Q: How can a minibinder hold on to a helical surface where greasy patches lie among acidic and other polar side chains? That is the problem posed by this site on an HPt domain-containing protein from Heliomicrobium.

The target sequence: MSFVLSEAAASLMLTPEEFREALAIFFEEAENTLAGIDEALPNGDGKALKALLHDLKGSAFNFRVDDVGEMARSLEACALSGDLEQICRELPNLRGELARIKALVDL

The starting binder: MSEEEFARIVRVLSVALFDKNQKLRYHLAEGELSEEEVFNKIVKAIMRLYKLSEEEAKEVARVLVKAIKAYIKAHQ

Co-folded model of the target and the binder:
Amino acid sequence: MSFVLSEAAASLMLTPEEFREALAIFFEEAENTLAGIDEALPNGDGKALKALLHDLKGSAFNFRVDDVGEMARSLEACALSGDLEQICRELPNLRGELARIKALVDL
Amino acid sequence: MSEEEFARIVRVLSVALFDKNQKLRYHLAEGELSEEEVFNKIVKAIMRLYKLSEEEAKEVARVLVKAIKAYIKAHQ
């Protein structure tokens, strides 16, 4: 499902301009979360990975960035099962989708 | 700050801090954080995200804390 700014904004009862401001906050927090994931991966810290991916999942769905939410859900499951290699393989796809949406909304 | 700008910021932050507000709501309801601690955490977040004076940020935070408390009361 592709992200559409006007539809996402309407679903949250915001104008597109208000929602873009909220998205800027989402992207800042998402980058902080990703930095935490980058730190936790080499340490093999599955508990931290699970918590960080859980937070990213919830935040992404809240902002109607559903593809990122689904990716985060899948990676949270990997953290729970200890499959850190899968997290490493798929994290670039998640980063790529974040970057795509950020560019799409001129952020 | 105009009433319209204030209302806009409250709407934006209600969405933008939803997950954080849920966590703060849980800790407040369980007594792990005081209302003052929750208020201060929200003020700090607002000042990081907007170029508002401390007093303006407190005004916004007061509204958000009232919403958190109302939610807790309604769901007890």

A: It has to cover nonpolar surface without leaving charged groups buried and unpaired. All structures and outcomes here are model predictions, and experiments might disagree. Every substitution is in the binder, and each variant is compared with the template, the best design up to that point.

Q: What happens with p.Val12Phe, p.Phe18Thr and p.Lys23Thr, all in the first helix?

A: The combination is predicted to be severely damaging. In the template, Val12 rests against target Glu18, Glu21 and Ala22, Phe18 touches target Asn62, and Lys23 forms a salt bridge with target Asp55. The variant cannot be placed reliably, so crowding, lost surface and lost charge all remain possible causes.

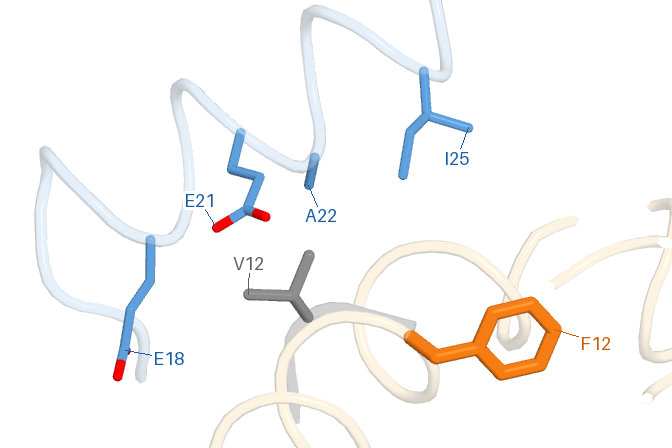
p.Val12Phe is overlaid on the template pose near target Glu18, Glu21, Ala22 and Ile25, with the old side chain gray, the new one orange and target residues blue. Only one of the repeated predictions is pictured each time, with dashes for its possible hydrogen bonds; only those that persist from model to model count as bonds in the text.

Q: And p.Val60Gln, in the third helix?

A: It is predicted to be highly damaging, leaving no dependable binding arrangement. Val60 has no lasting contact with the target, so the interface offers no explanation.

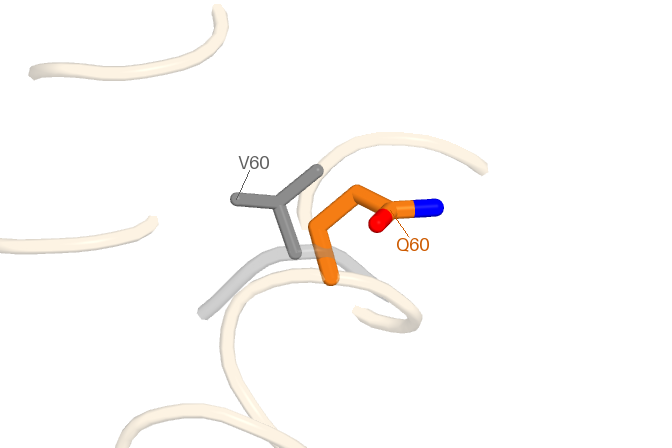
p.Val60Gln is overlaid on the template pose, with no target residue near enough to draw.

Q: What about p.Arg48Gln with p.Tyr50Gln, in the second helix?

A: That pair is predicted to be damaging. Arg48 normally bridges to target Glu28 and Glu29, while Tyr50 hydrogen-bonds to target Glu21. Glutamine lacks the charge of one and the reach of the other, which may matter, though the variant's position is uncertain.

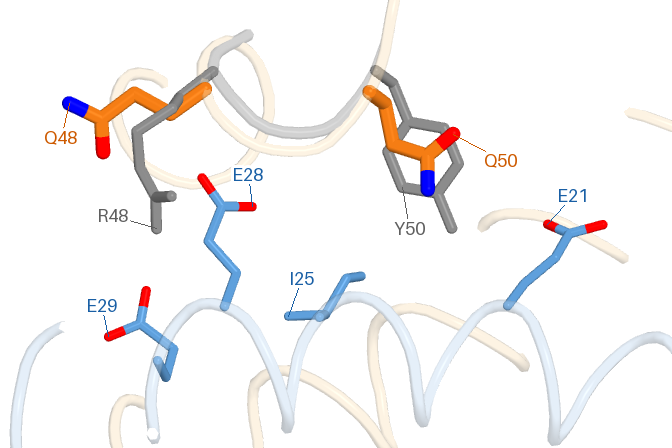
p.Arg48Gln and p.Tyr50Gln appear with target Glu21, Ile25, Glu28 and Glu29.

Q: How does p.Leu13Gly fare?

A: The prediction is that it is damaging. Leu13, in the first helix, only grazes target Ile25. With no trustworthy placement for the variant, that small contact explains little.

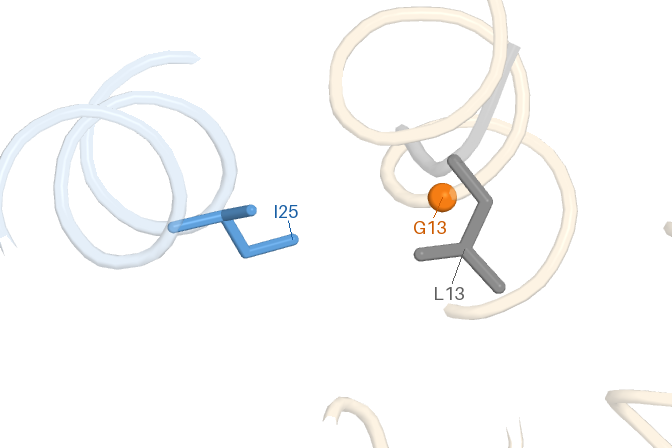
p.Leu13Gly appears beside target Ile25.

Q: What of p.Val12Thr, p.Ala16Gly and p.Lys23Pro?

A: Together they are predicted to be very damaging, and no clear docking emerges. Threonine makes position 12 more polar, glycine removes the methyl facing target Ala22 and Ile25, and proline cannot pair with target Asp55. Glycine and proline may also unsettle the helix.

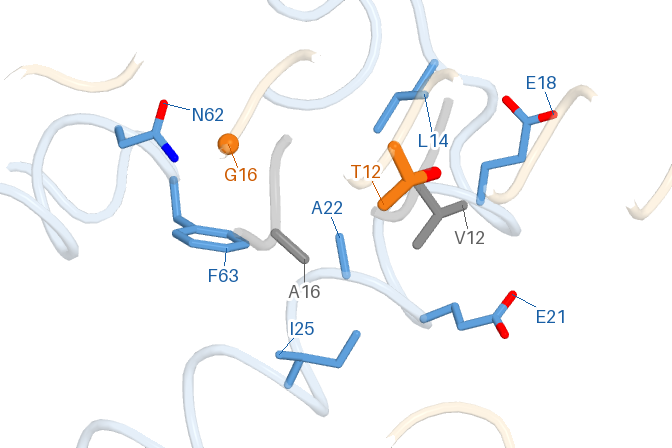
p.Val12Thr and p.Ala16Gly are overlaid on the template pose near target Glu18, Glu21, Ala22 and Ile25.

Q: And p.Phe6Arg with p.Val12Ile?

A: This variant is predicted to be advantageous and becomes the template. Position 6, early in the first helix, makes no steady contact before or after. Ile12 meets the same target residues as valine, Glu18, Glu21 and Ala22, and its extra carbon may fill the space better. Neither substitution can take sole credit.

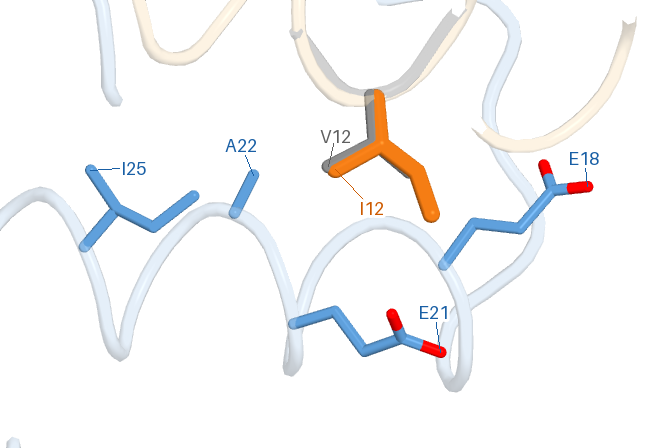
p.Val12Ile appears with target Glu18, Glu21, Ala22 and Ile25.

Q: What comes of p.Arg11Met with p.Val15Ile?

A: They are predicted to be strongly damaging. Methionine cannot keep Arg11's salt bridge to target Glu18. Val15 nestles among target Leu12, Leu14 and Phe63, with a backbone hydrogen bond to Asn62, and isoleucine might crowd that spot. The variant's placement is too unsure to tell.

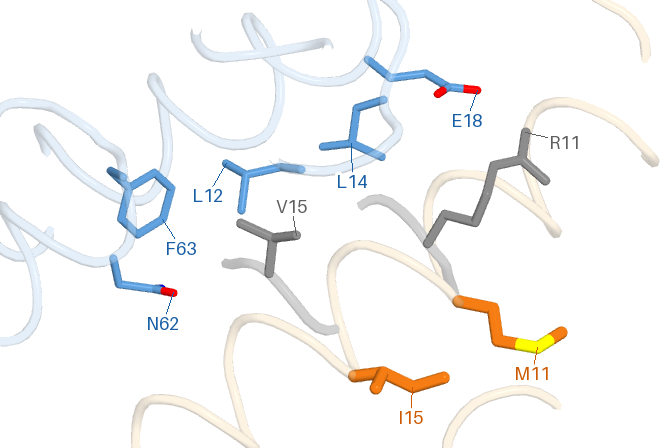
p.Arg11Met and p.Val15Ile are overlaid on the template pose near target Leu12, Leu14, Glu18, Asn62 and Phe63.

Q: Suppose the substitutions are p.Arg8Phe and p.Arg11Phe?

A: These are predicted to be severely damaging, with no convincing complex. Arg8 pairs with target Glu21 and Arg11 with target Glu18. Neutral rings would presumably leave those carboxylates without partners.

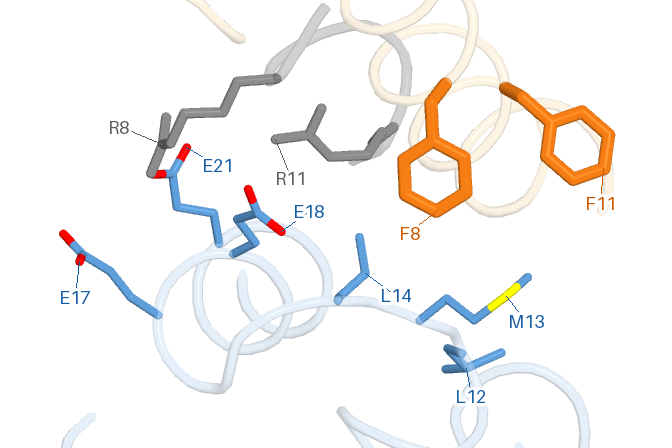
p.Arg8Phe and p.Arg11Phe are overlaid on the template pose near target Leu14, Glu17, Glu18 and Glu21.

Q: What about p.Asn21Leu, p.Val60Gln and p.Leu64His?

A: The trio is predicted to be advantageous, and all three enter the template. None has a steady target contact, before or after, yet the binder shifts. Its Asp19 gains hydrogen bonds to target Ser59 and Asn62 and touches Phe63, while its Val15 loses target Leu12, Leu14 and Asn62. The effect is presumably indirect, and the earlier result for p.Val60Gln evidently depends on context.

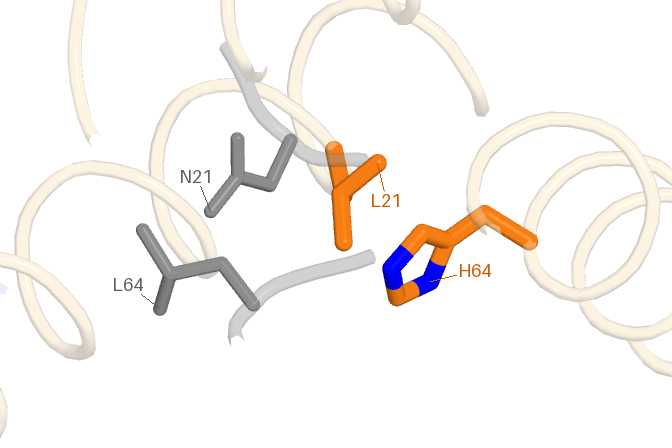
p.Asn21Leu and p.Leu64His are shown, with no target residue within drawing range.

Q: And p.Val15Ser, p.Tyr26Gln and p.Glu30Ser?

A: This first-helix set is predicted to be heavily damaging. In the template, Val15 touches target Phe63, Tyr26 leans on target His54 and hydrogen-bonds to Lys50, and Glu30 just brushes that lysine. Losing nonpolar and aromatic surface could be responsible, but the variant has no reliable docking to inspect.

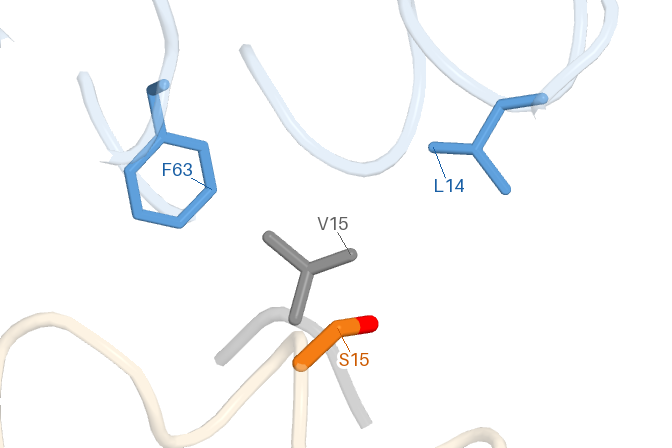
p.Val15Ser is overlaid on the template pose near target Leu14 and Phe63.

Q: What does p.Ala16Val do?

A: It is predicted to be advantageous and is carried forward. In this template Ala16 reaches only target Ile25, whereas valine also reaches Ala22 and Phe63, apparently filling a hydrophobic hollow. The binder shifts, restoring Val15's contacts with target Leu12, Leu14 and Asn62 at the cost of Asp19's hydrogen bonds to target Ser59 and Asn62.

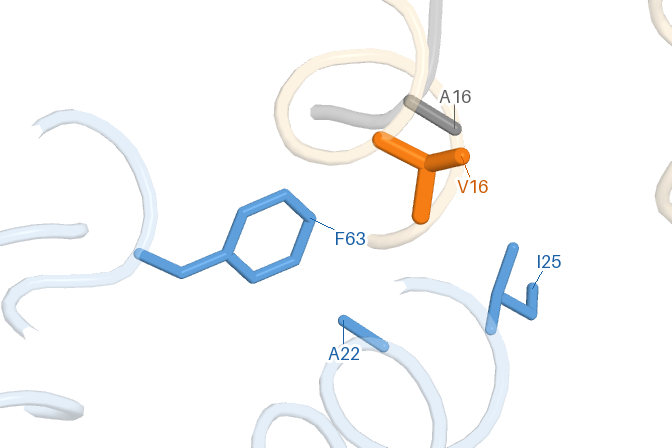
p.Ala16Val appears with target Ala22, Ile25 and Phe63.

Q: How about p.Ile12Lys with p.Tyr50His?

A: The pair is predicted to be very damaging. Lys12 forms a salt bridge with target Glu21 but leaves Ala22, and His50 loses tyrosine's contacts with target Glu21 and Ile25. The binder moves, and Arg8 and Arg11 lose their salt bridges, so the new ion pair seems a poor trade.

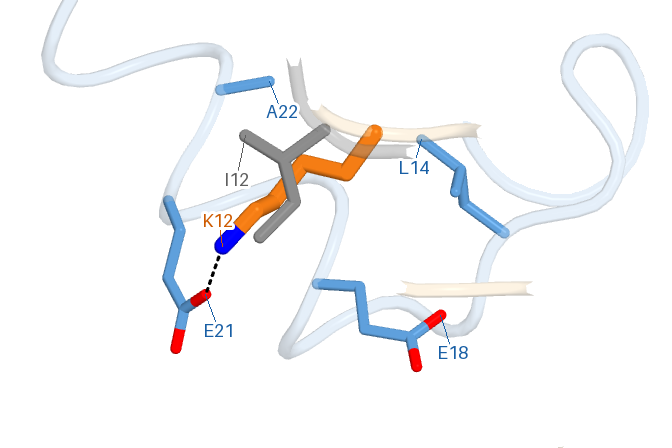
p.Ile12Lys appears with target Leu14, Glu18, Glu21 and Ala22.

Q: And p.Ile12Arg with p.Leu49Arg?

A: These are predicted to be strongly damaging. Arg12 bridges to target Glu21 but gives up isoleucine's snug fit against Glu18 and Ala22. Arg49, in the second helix, keeps leucine's contact with target Ile25 and bridges to Glu28 and Glu29. The binder shifts, however, and the Arg8 and Arg11 bridges break, suggesting that extra charges can displace existing pairs.

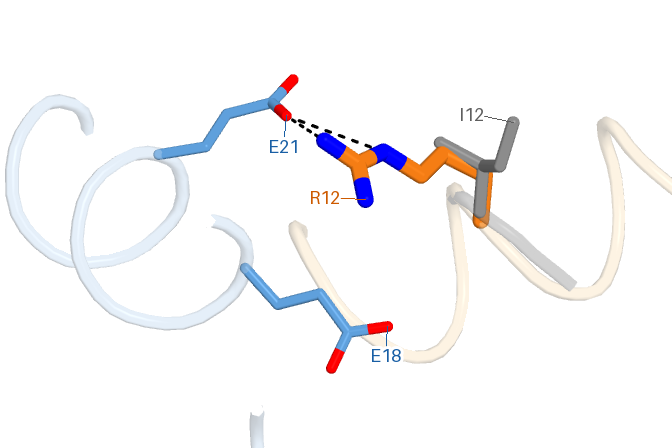
p.Ile12Arg appears with target Glu18 and Glu21, the old binder overlaid on the new pose.

Q: What follows from p.Arg8His, p.Arg11Ile and p.Tyr50Asn?

A: The result is predicted to be highly damaging. His8 hydrogen-bonds to target Glu18 instead of bridging to Glu21, Ile11 swaps a salt bridge for contact with target Leu14, and Asn50 loses target Glu21 and Ile25. In the shifted complex, these shorter, largely neutral side chains seem to serve the glutamates poorly.

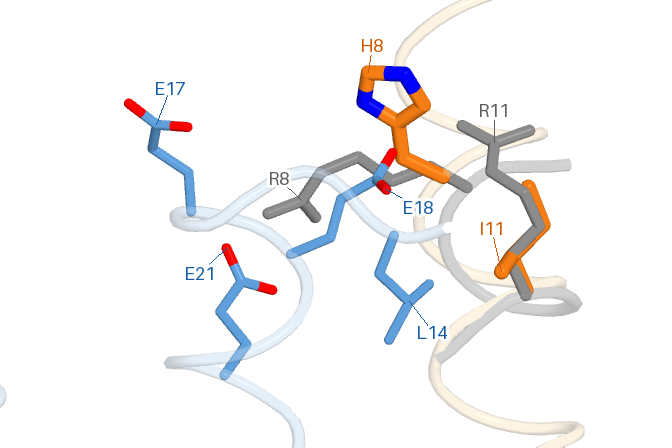
p.Arg8His and p.Arg11Ile appear with target Leu14, Glu17, Glu18 and Glu21.

Q: What about p.Leu13Gly with p.Phe18Arg?

A: The combination is predicted to be strongly advantageous and becomes the template. Position 13 has no steady contact either way, and Arg18 trades phenylalanine's contact with target Asn62 for a place near target Arg64, a like charge. Neither explains the gain. Elsewhere, Asp19 regains its hydrogen bonds to target Ser59 and Asn62, which may help, while Val15 loses its bond to target Asn62, and Arg48 and Leu49 lose target Glu29. Gly13 fared differently alone, but in an earlier template, so credit remains unassigned.

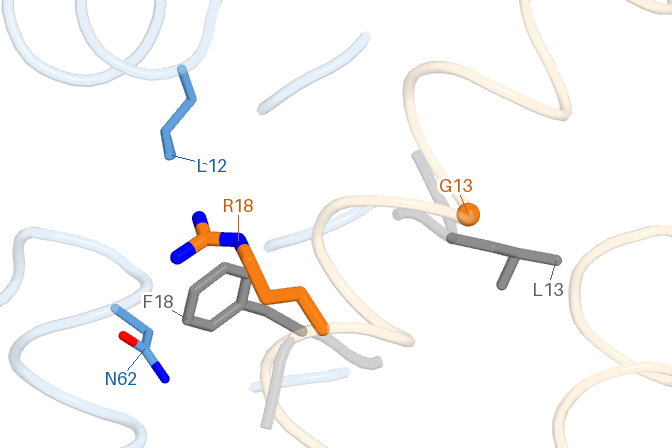
p.Leu13Gly and p.Phe18Arg appear with target Leu12 and Asn62.

Q: And p.Ile12Tyr with p.Tyr26Leu?

A: They are predicted to be severely damaging. Tyr12 reaches target Ile25 but leaves Glu18, perhaps being too large to sit as isoleucine does. Leu26 still touches target His54 but has no hydroxyl for Lys50, and neighboring binder His27 stops resting against target Asp55.

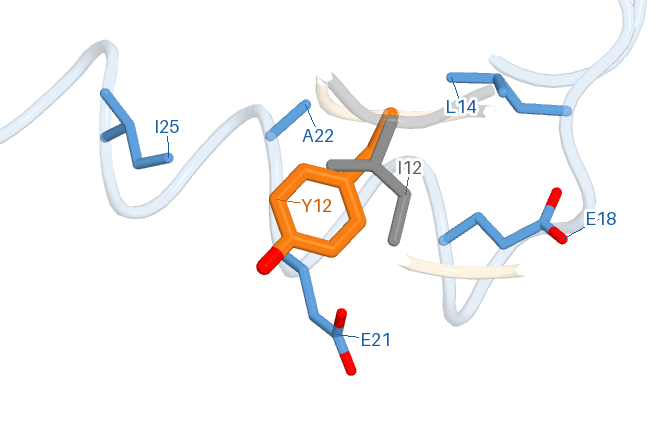
p.Ile12Tyr appears with target Leu14, Glu18, Glu21, Ala22 and Ile25.

Q: What happens with p.Arg8Phe and p.His27Gln?

A: This variant is predicted to be heavily damaging. The binder docks differently, with Phe8 against target Asn62 and Phe63, away from arginine's partners Glu18 and Glu21. Gln27 loses histidine's hydrogen bond to target Asp55. The original polar pairs may help set the helix's orientation.

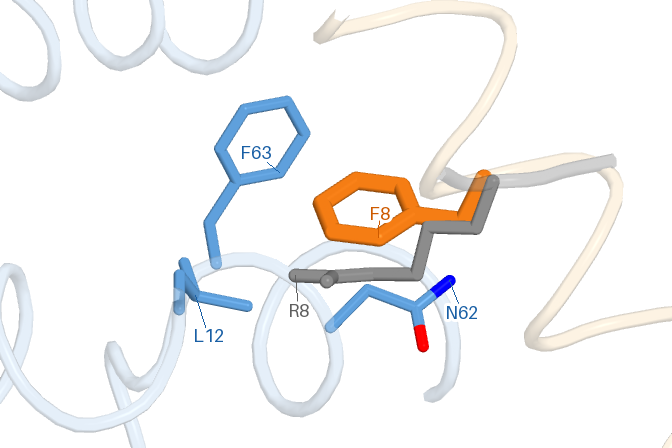
p.Arg8Phe appears with target Leu12, Asn62 and Phe63, the old binder overlaid on the new pose.

Q: And p.Ile12Phe, p.Arg18Thr and p.Asp19Asn?

A: The set is predicted to be very damaging. Asn19 keeps aspartate's contacts with target Ser59, Asn62 and Phe63, and Thr18 removes the like-charge encounter with target Arg64. Phe12, however, leaves target Glu18 for Ile25, and the Arg8 and Arg11 salt bridges disappear. The bulky ring is a plausible culprit, though it is not isolated.

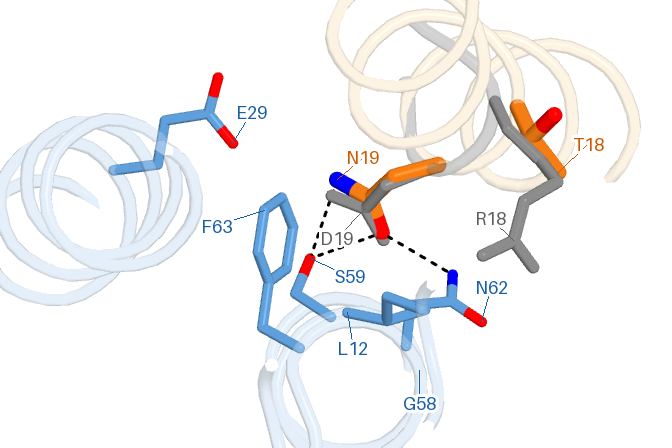
p.Arg18Thr and p.Asp19Asn appear with target residues including Ser59, Asn62 and Phe63.

Q: Which design comes out best overall?

A: The one carrying p.Phe6Arg, p.Val12Ile, p.Leu13Gly, p.Ala16Val, p.Phe18Arg, p.Asn21Leu, p.Val60Gln and p.Leu64His. It is predicted to be far better than the start, with a confidently modelled interface.

Its sequence: MSEEERARIVRIGSVVLRDKLQKLRYHLAEGELSEEEVFNKIVKAIMRLYKLSEEEAKEQARVHVKAIKAYIKAHQ

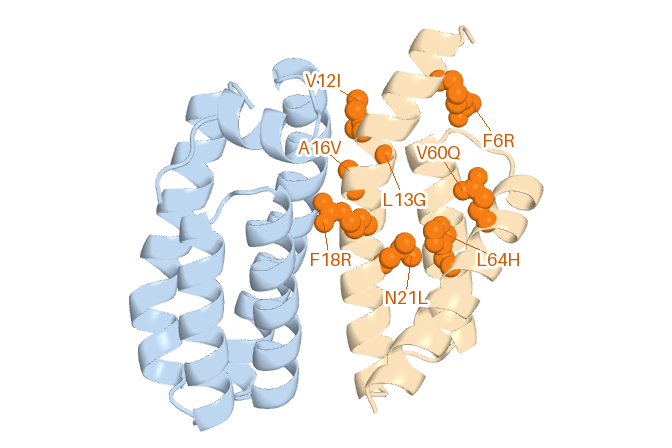
The final complex has the target in pale blue, the binder in pale orange and side chains that differ from the start as orange spheres.

Q: So what does this target want from a binder?

A: The predictions favor a helix with compact, branched hydrophobic residues at its center: Ile12 against target Glu18, Glu21 and Ala22, Val15 against target Leu12, Leu14 and Phe63, and Val16 against target Ala22, Ile25 and Phe63. Of these, only Val16 has a benefit shown in isolation.

Around that center they favor long positive side chains, with Arg8, Arg11 and Arg48 pairing with target Glu21, Glu18 and Glu28, respectively. Further along the first helix come hydrogen-bonding groups: Asp19 to target Ser59 and Asn62, Gln22 to Asn62, Lys23 to Ser59, Tyr26 to Lys50 and His27 to Asp55.

They weigh against aromatic or charged residues at binder position 12, removing the charge at 8 or 11, and shortening Tyr26 or Tyr50, although those changes all came in combinations. Substitutions away from the interface are best judged in the template that will carry them.